# Mutational analysis of a nanobody against a FeoA-like protein

The site on the target, a bacterial ferrous iron transporter FeoA-like domain-containing protein, posed a problem of mixed chemistry. A helix bearing charged and nonpolar side chains lay beside strands with aliphatic and aromatic ones, so a binder had to cover hydrophobic surface while accommodating nearby charges. All structures and outcomes below were computed, and none was measured.

Target sequence: MKLSQIKIGQRFRVLKVDSEGEIGKRLVEMGFVFGAEGRVIRVALLGDPIQICLGGYNISIRKSEAEKIIVEQLPECRKIRNRHGRRWWWNR

Starting nanobody (VHH): QVQLVESGGGLVQAGGSLRLSCAVSGRTSNVFRTGWFRQAPGKEREFVATILWINDYTLYADSVKGRFTISRDTAKNMVFLQMNSLKIEDTALYYCAVGPNPNAPRARDRNGYAYWGQGTQVTVSS

Folding the sequences together gives this model.
Amino acid sequence: MKLSQIKIGQRFRVLKVDSEGEIGKRLVEMGFVFGAEGRVIRVALLGDPIQICLGGYNISIRKSEAEKIIVEQLPECRKIRNRHGRRWWWNR
Amino acid sequence: QVQLVESGGGLVQAGGSLRLSCAVSGRTSNVFRTGWFRQAPGKEREFVATILWINDYTLYADSVKGRFTISRDTAKNMVFLQMNSLKIEDTALYYCAVGPNPNAPRARDRNGYAYWGQGTQVTVSS
Repeated sequence: MKLSQIKIGQRFRVLKVDSEGEIGKRLVEMGFVFGAEGRVIRVALLGDPIQICLGGYNISIRKSEAEKIIVEQLPECRKIRNRHGRRWWWNR
Repeated sequence: QVQLVESGGGLVQAGGSLRLSCAVSGRTSNVFRTGWFRQAPGKEREFVATILWINDYTLYADSVKGRFTISRDTAKNMVFLQMNSLKIEDTALYYCAVGPNPNAPRARDRNGYAYWGQGTQVTVSS
């Protein structure tokens, strides 16, 4: 499936990026390579741009760029708890 | 902020090897990529190589591809440039640099890097 089809809050793993054009080269330089894992954090009102967390880094991409990235959806990670409350996994 | 200290430069004969080191300290959680640039006298600073900290993906200038290898030690926040088969044309002041923003300009552009070291001199003689 395409990264543009991943919903807010869902996790993904990168399977393929078209690296031939200048857009693809830029996506690879932002860390979109085979096996990279991320999460869609928010999507602007018109579906563009898309904010993601990729390997702990906050990245903004356009919907047209996300359509060039083939991904698999990942299951939700288990939450990490501690004695003083629930800890939600947020990549900062 | 981020501080960078290069080392390992020196004088070497053509065909020889050197290994440059870059110690990265400070707010290292903000580091996205570390690159090497070089500047020969009378020339502009040019891209040599870069490594992404997320996944160790590497990029090289065409002029050094196959001869130079960039790598890092994640435990020590060190970045290395192994330079083999050195040529007289590789003579330059070598800088390491950190780019904190994945949305910045391309990795080959010096404007994609916000923090710079003082440089280490590499001199290749015949």

Numbering is sequential along each chain and follows no antibody scheme. Mutations always refer to the binder, whose binding loops are CDR1, CDR2 and CDR3.

## L52F, Y57R and P102I

Predicted affinity decreased sharply when L52F, Y57R and P102I were applied to the starting design. In CDR2, binder L52 had rested on target E29, and binder Y57 on target V28 and V33, while CDR3's P102 met target I59. The candidate had no reliable pose. Placing a charge against two valines may have contributed.

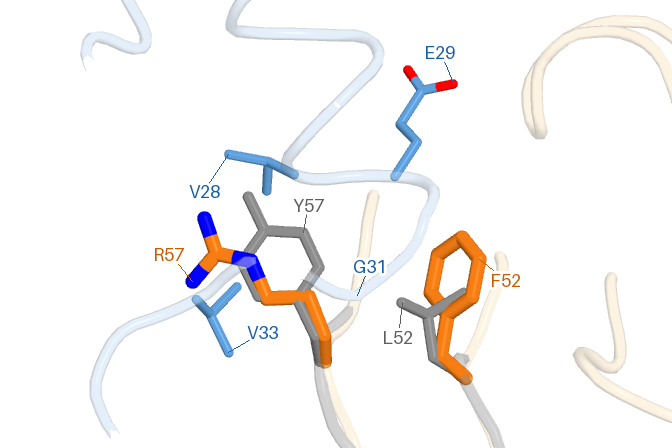
Y57R and L52F overlaid on the earlier pose near target V28, E29 and V33, with old side chains gray, new ones orange and target residues blue. Only one of the repeated predictions is pictured each time, with dashes for its possible hydrogen bonds; the text follows the consensus of the predictions, so the two can differ.

## L52H, I54R and P102R

This candidate greatly underperformed the start in silico. CDR2's I54 had nestled against target L54, G55 and Y57. Arginines there and at binder position 102 probably suited the nonpolar surface poorly, although no dependable complex was available to check.

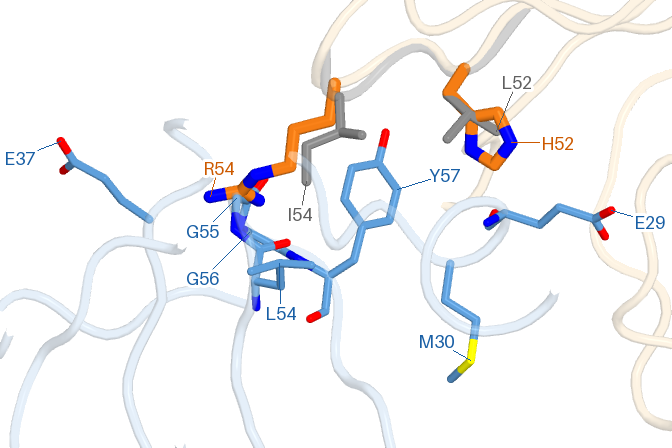
I54R and L52H overlaid on the earlier pose near target E29, L54 and Y57.

## L59F, N103M and A107N

These mutations left predicted binding essentially unchanged. CDR2's larger F59 kept leucine's contact with target E29 and also reached target V28. In CDR3, M103 traded a hydrogen bond to the target S60 backbone for one from its own backbone to target R26, and lay against target M30 and S60. Binder N107 engaged target E29 as alanine had. The start remained the running best.

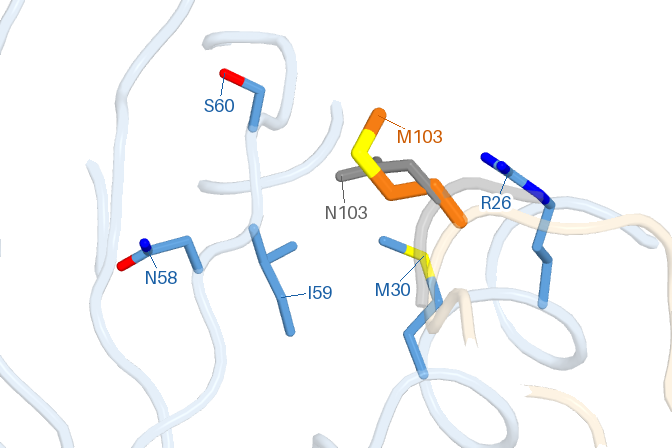
N103M beside target R26, M30 and S60.

## F32V, L52V and Y57H

Together, F32V, L52V and Y57H were computed to be highly unfavorable. CDR1's F32 had covered target M30 and Y57, both good partners for an aromatic ring. All three side chains shrank, suggesting lost hydrophobic coverage, but the candidate's placement was uncertain.

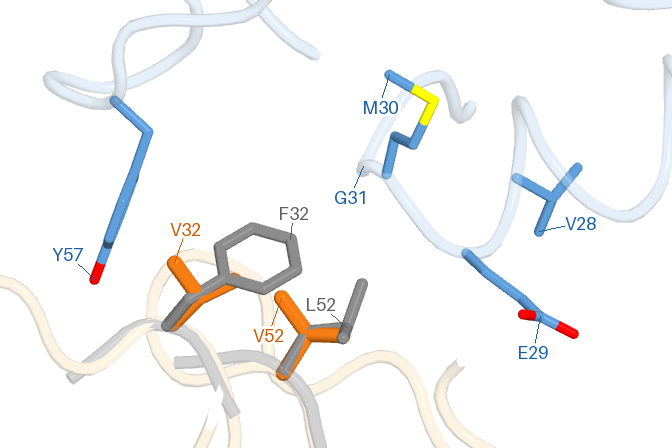
F32V and L52V overlaid on the earlier pose near target E29, M30 and Y57.

## V31P, I54V and N103D

Predicted binding was greatly reduced by this combination, and no credible pose emerged. The backbone of CDR1's V31 had hydrogen-bonded to target Y57. Proline, which constrains the backbone and lacks an amide hydrogen, may have disrupted that bond, though the shorter valine or charged aspartate could also have mattered.

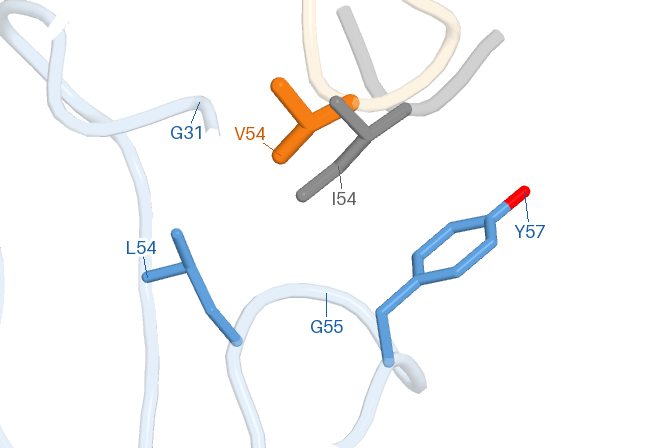
I54V overlaid on the earlier pose near target L54, G55 and Y57.

## S29F and N103M

With S29F and N103M, predicted affinity decreased. CDR1's S29 had made no persistent target contact, whereas binder N103 had bonded to the target S60 backbone. The new complex was too uncertain to explain the loss.

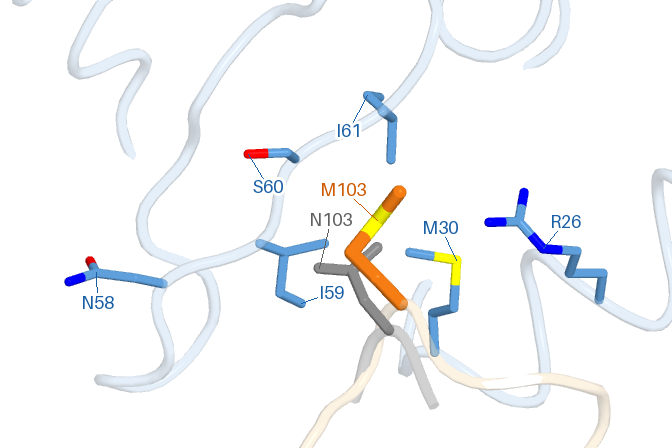
N103M with target R26, M30, I59 and S60.

## N30S, L59F and A107N

This set outperformed the start in silico and became the running best. Binder F59 again spanned target V28 and E29, plausibly covering more of the helix than leucine had. Binder N107 preserved alanine's packing and backbone hydrogen bond with target E29. CDR1 position 30 had no lasting contact before or after, so contacts did not readily explain why this set surpassed the earlier one containing N103M.

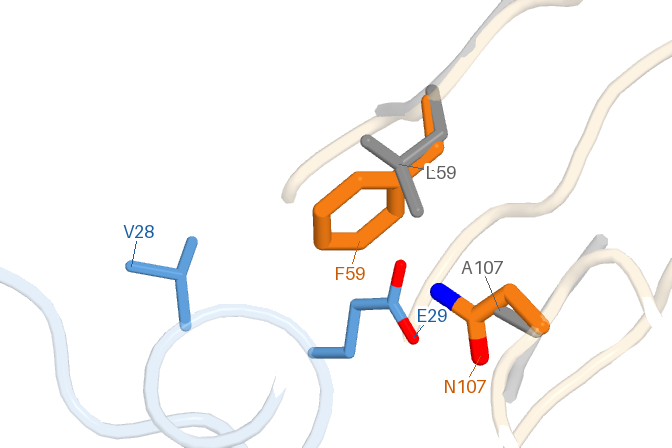
L59F and A107N beside target V28 and E29.

## V31L, L52F and N107G

A large decrease in predicted affinity followed V31L, L52F and N107G, with no trustworthy pose. Binder L52 had only grazed target V28, E29 and G31, yet a rigid ring may not have fitted there. Binder V31 and N107 had supplied backbone hydrogen bonds, and flexible glycine could have loosened the one to target E29.

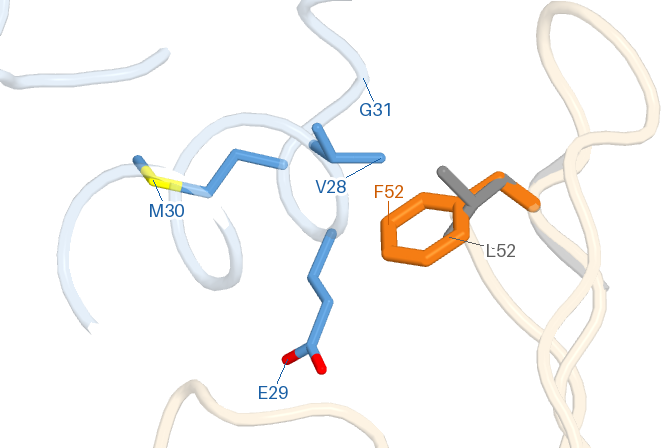
L52F overlaid on the earlier pose near target V28, E29 and G31.

## F59L and N107A

The reversions F59L and N107A were computed to be unfavorable. Binder position 59 lost target V28, while position 107 kept its contacts with target E29. Because N30S remained, the comparison supported a benefit from binder F59 and N107 as a pair, most plausibly through the ring's reach.

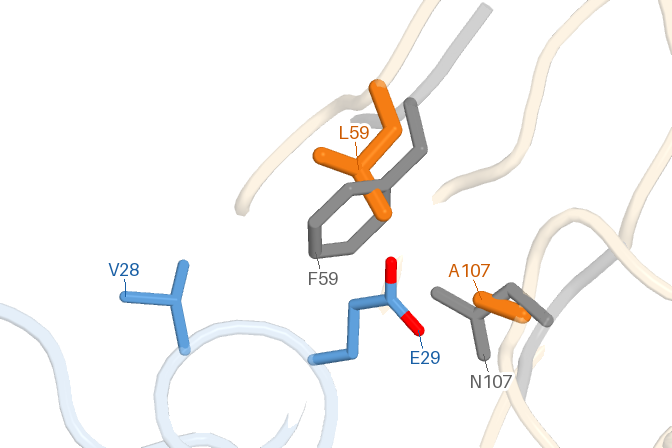
F59L and N107A beside target V28 and E29.

## W53R, N101S and N103M

Predicted binding was improved by W53R, N101S and N103M, and all were carried forward. CDR2's R53 lay against target Y57, which tryptophan had only brushed; arginine's flat, charged end often pairs well with aromatic rings. Binder M103 gave up asparagine's contacts with target S60 for a backbone hydrogen bond to target R26 and packing against target M30 and I59, suitable partners for a flexible, nonpolar chain.

CDR3 position 101 still made no stable contact. Elsewhere, binder N55 gained a hydrogen bond to the target F34 backbone, and binder P102 reached target M30. No single mutation could be credited.

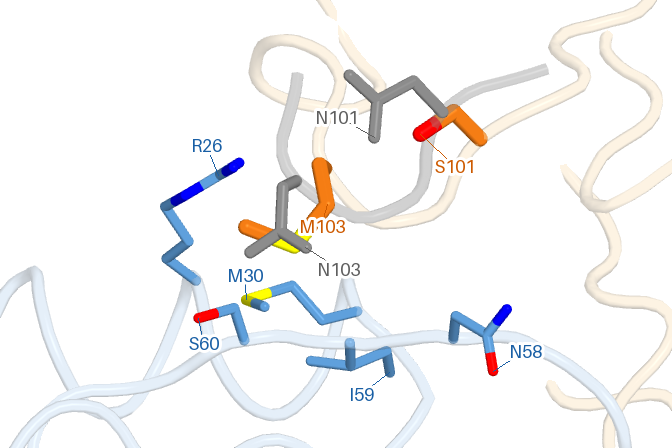
N103M and N101S with target R26, M30, I59 and S60.

## S29F and P100L

Predicted affinity increased with S29F in CDR1 and P100L in CDR3, giving a new running best. Neither position touched the target consistently before or after, so contacts did not explain the gain. An effect on loop shape was possible.

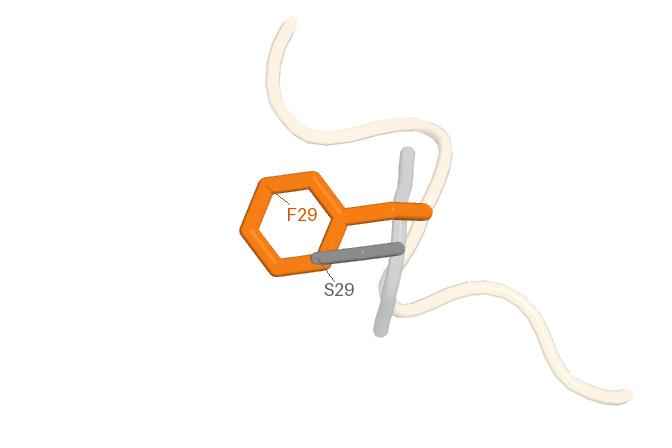
S29F, with no target residue close enough to draw.

## R53W, Y57S and F59N

These CDR2 mutations were computed to be strongly unfavorable and left the pose unresolved. Binder R53 had met target Y57, while binder Y57 and F59 had together covered target V28, E29 and V33. Replacing both rings with small polar groups probably removed much of that packing.

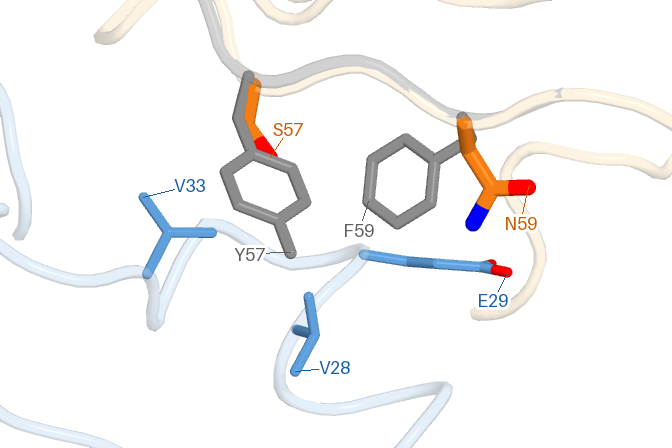
Y57S and F59N overlaid on the earlier pose near target V28, E29 and V33.

## R53W, M103N and N107A

Restoring these starting residues greatly reduced predicted binding. Binder W53 scarcely reached target Y57, and binder N103 returned to target S60, abandoning target R26, M30 and I59. Binder N55 also lost its bond to target F34. Since binder A107 kept the same contacts, positions 53 and 103 were the likelier causes.

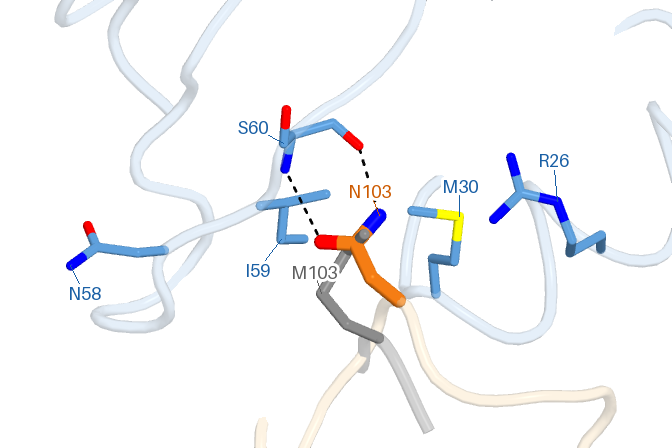
M103N beside target R26, M30, I59 and S60.

## F59I and P102F

The F59I and P102F candidate underperformed by a wide margin in silico and could not be placed reliably. Binder P102 had fitted against target M30, Y57 and I59, where phenylalanine may have been too bulky. Isoleucine at binder position 59 may also have lacked the ring's reach to target V28.

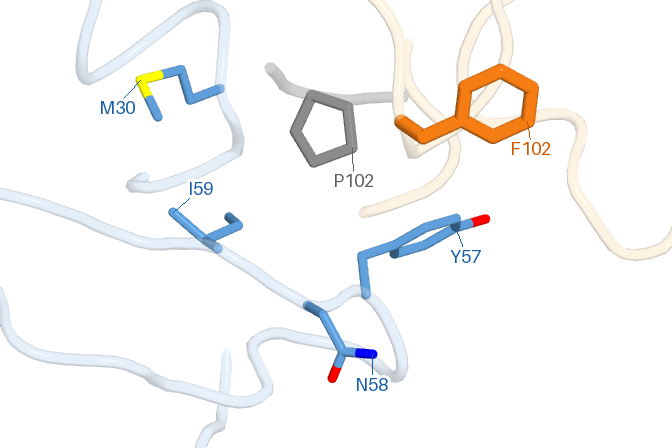
P102F overlaid on the earlier pose near target M30, Y57 and I59.

## M103G, R106M and N107F

Predicted affinity decreased steeply with these CDR3 mutations, and no convincing complex resulted. Binder R106 had formed salt bridges with target E22 and E29, which neutral methionine could not replace. Glycine removed the side chain that met target M30 and I59, and phenylalanine may have crowded target E29.

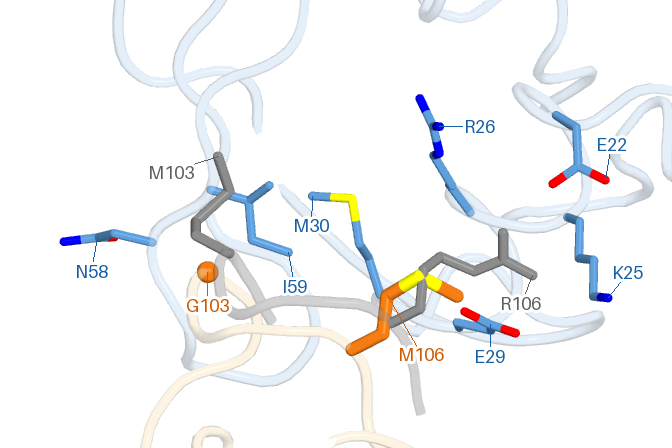
R106M and M103G with target E22, R26, E29 and M30.

## I54L, F59M and N107P

This combination was computed to be far less favorable than the running best, and its pose was uncertain. Proline may have broken the backbone hydrogen bond from binder position 107 to target E29. The other mutations stayed hydrophobic but altered the shapes that had fitted against target L54 and V28.

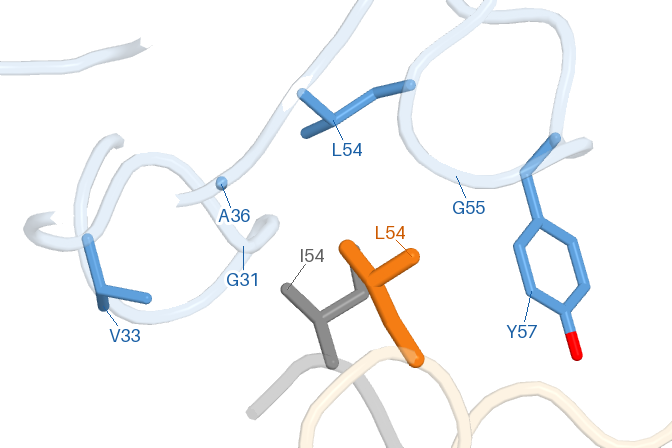
I54L with target L54, G55 and Y57.

## The final design and the target's preferences

The best design arose when S29F and P100L joined N30S, W53R, L59F, N101S, N103M and A107N. It far outperformed the start in silico, with a confidently predicted interface.

Final sequence: QVQLVESGGGLVQAGGSLRLSCAVSGRTFSVFRTGWFRQAPGKEREFVATILRINDYTFYADSVKGRFTISRDTAKNMVFLQMNSLKIEDTALYYCAVGLSPMAPRNRDRNGYAYWGQGTQVTVSS

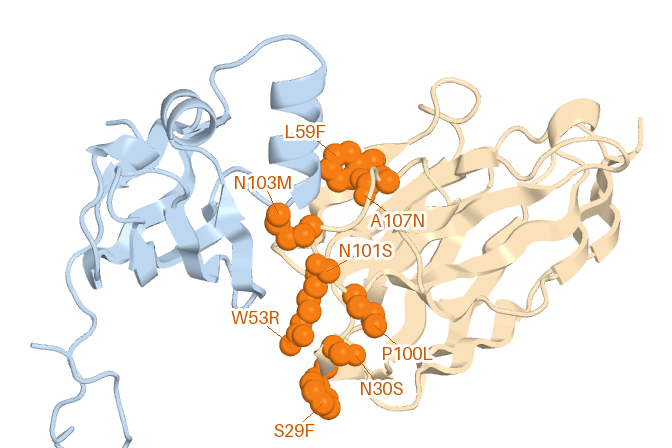
The final complex, with the target pale blue, the binder pale orange and side chains differing from the start as orange spheres.

Mutations were always combined, so individual preferences remained inferences. Context also mattered: S29F and N103M together reduced predicted binding in the starting design, yet both belonged to the final one.

Along the target helix, the predictions favored arginine at binder position 106 to pair with target E22 and E29, and backbone hydrogen bonds from binder positions 103, 104 and 107. They favored aromatic rings at binder positions 57 and 59 around target V28. Across target M30, L54, Y57 and I59, they favored the binder's aromatic F32, branched I54, compact P102 and flexible M103, with binder R53 against the target tyrosine.

The changes to avoid, according to the predictions, were combinations that put charges on hydrophobic contacts, shrank binder F32, Y57 or F59, replaced binder L52 or P102, removed the salt bridges, or introduced proline where the binder's backbone formed hydrogen bonds.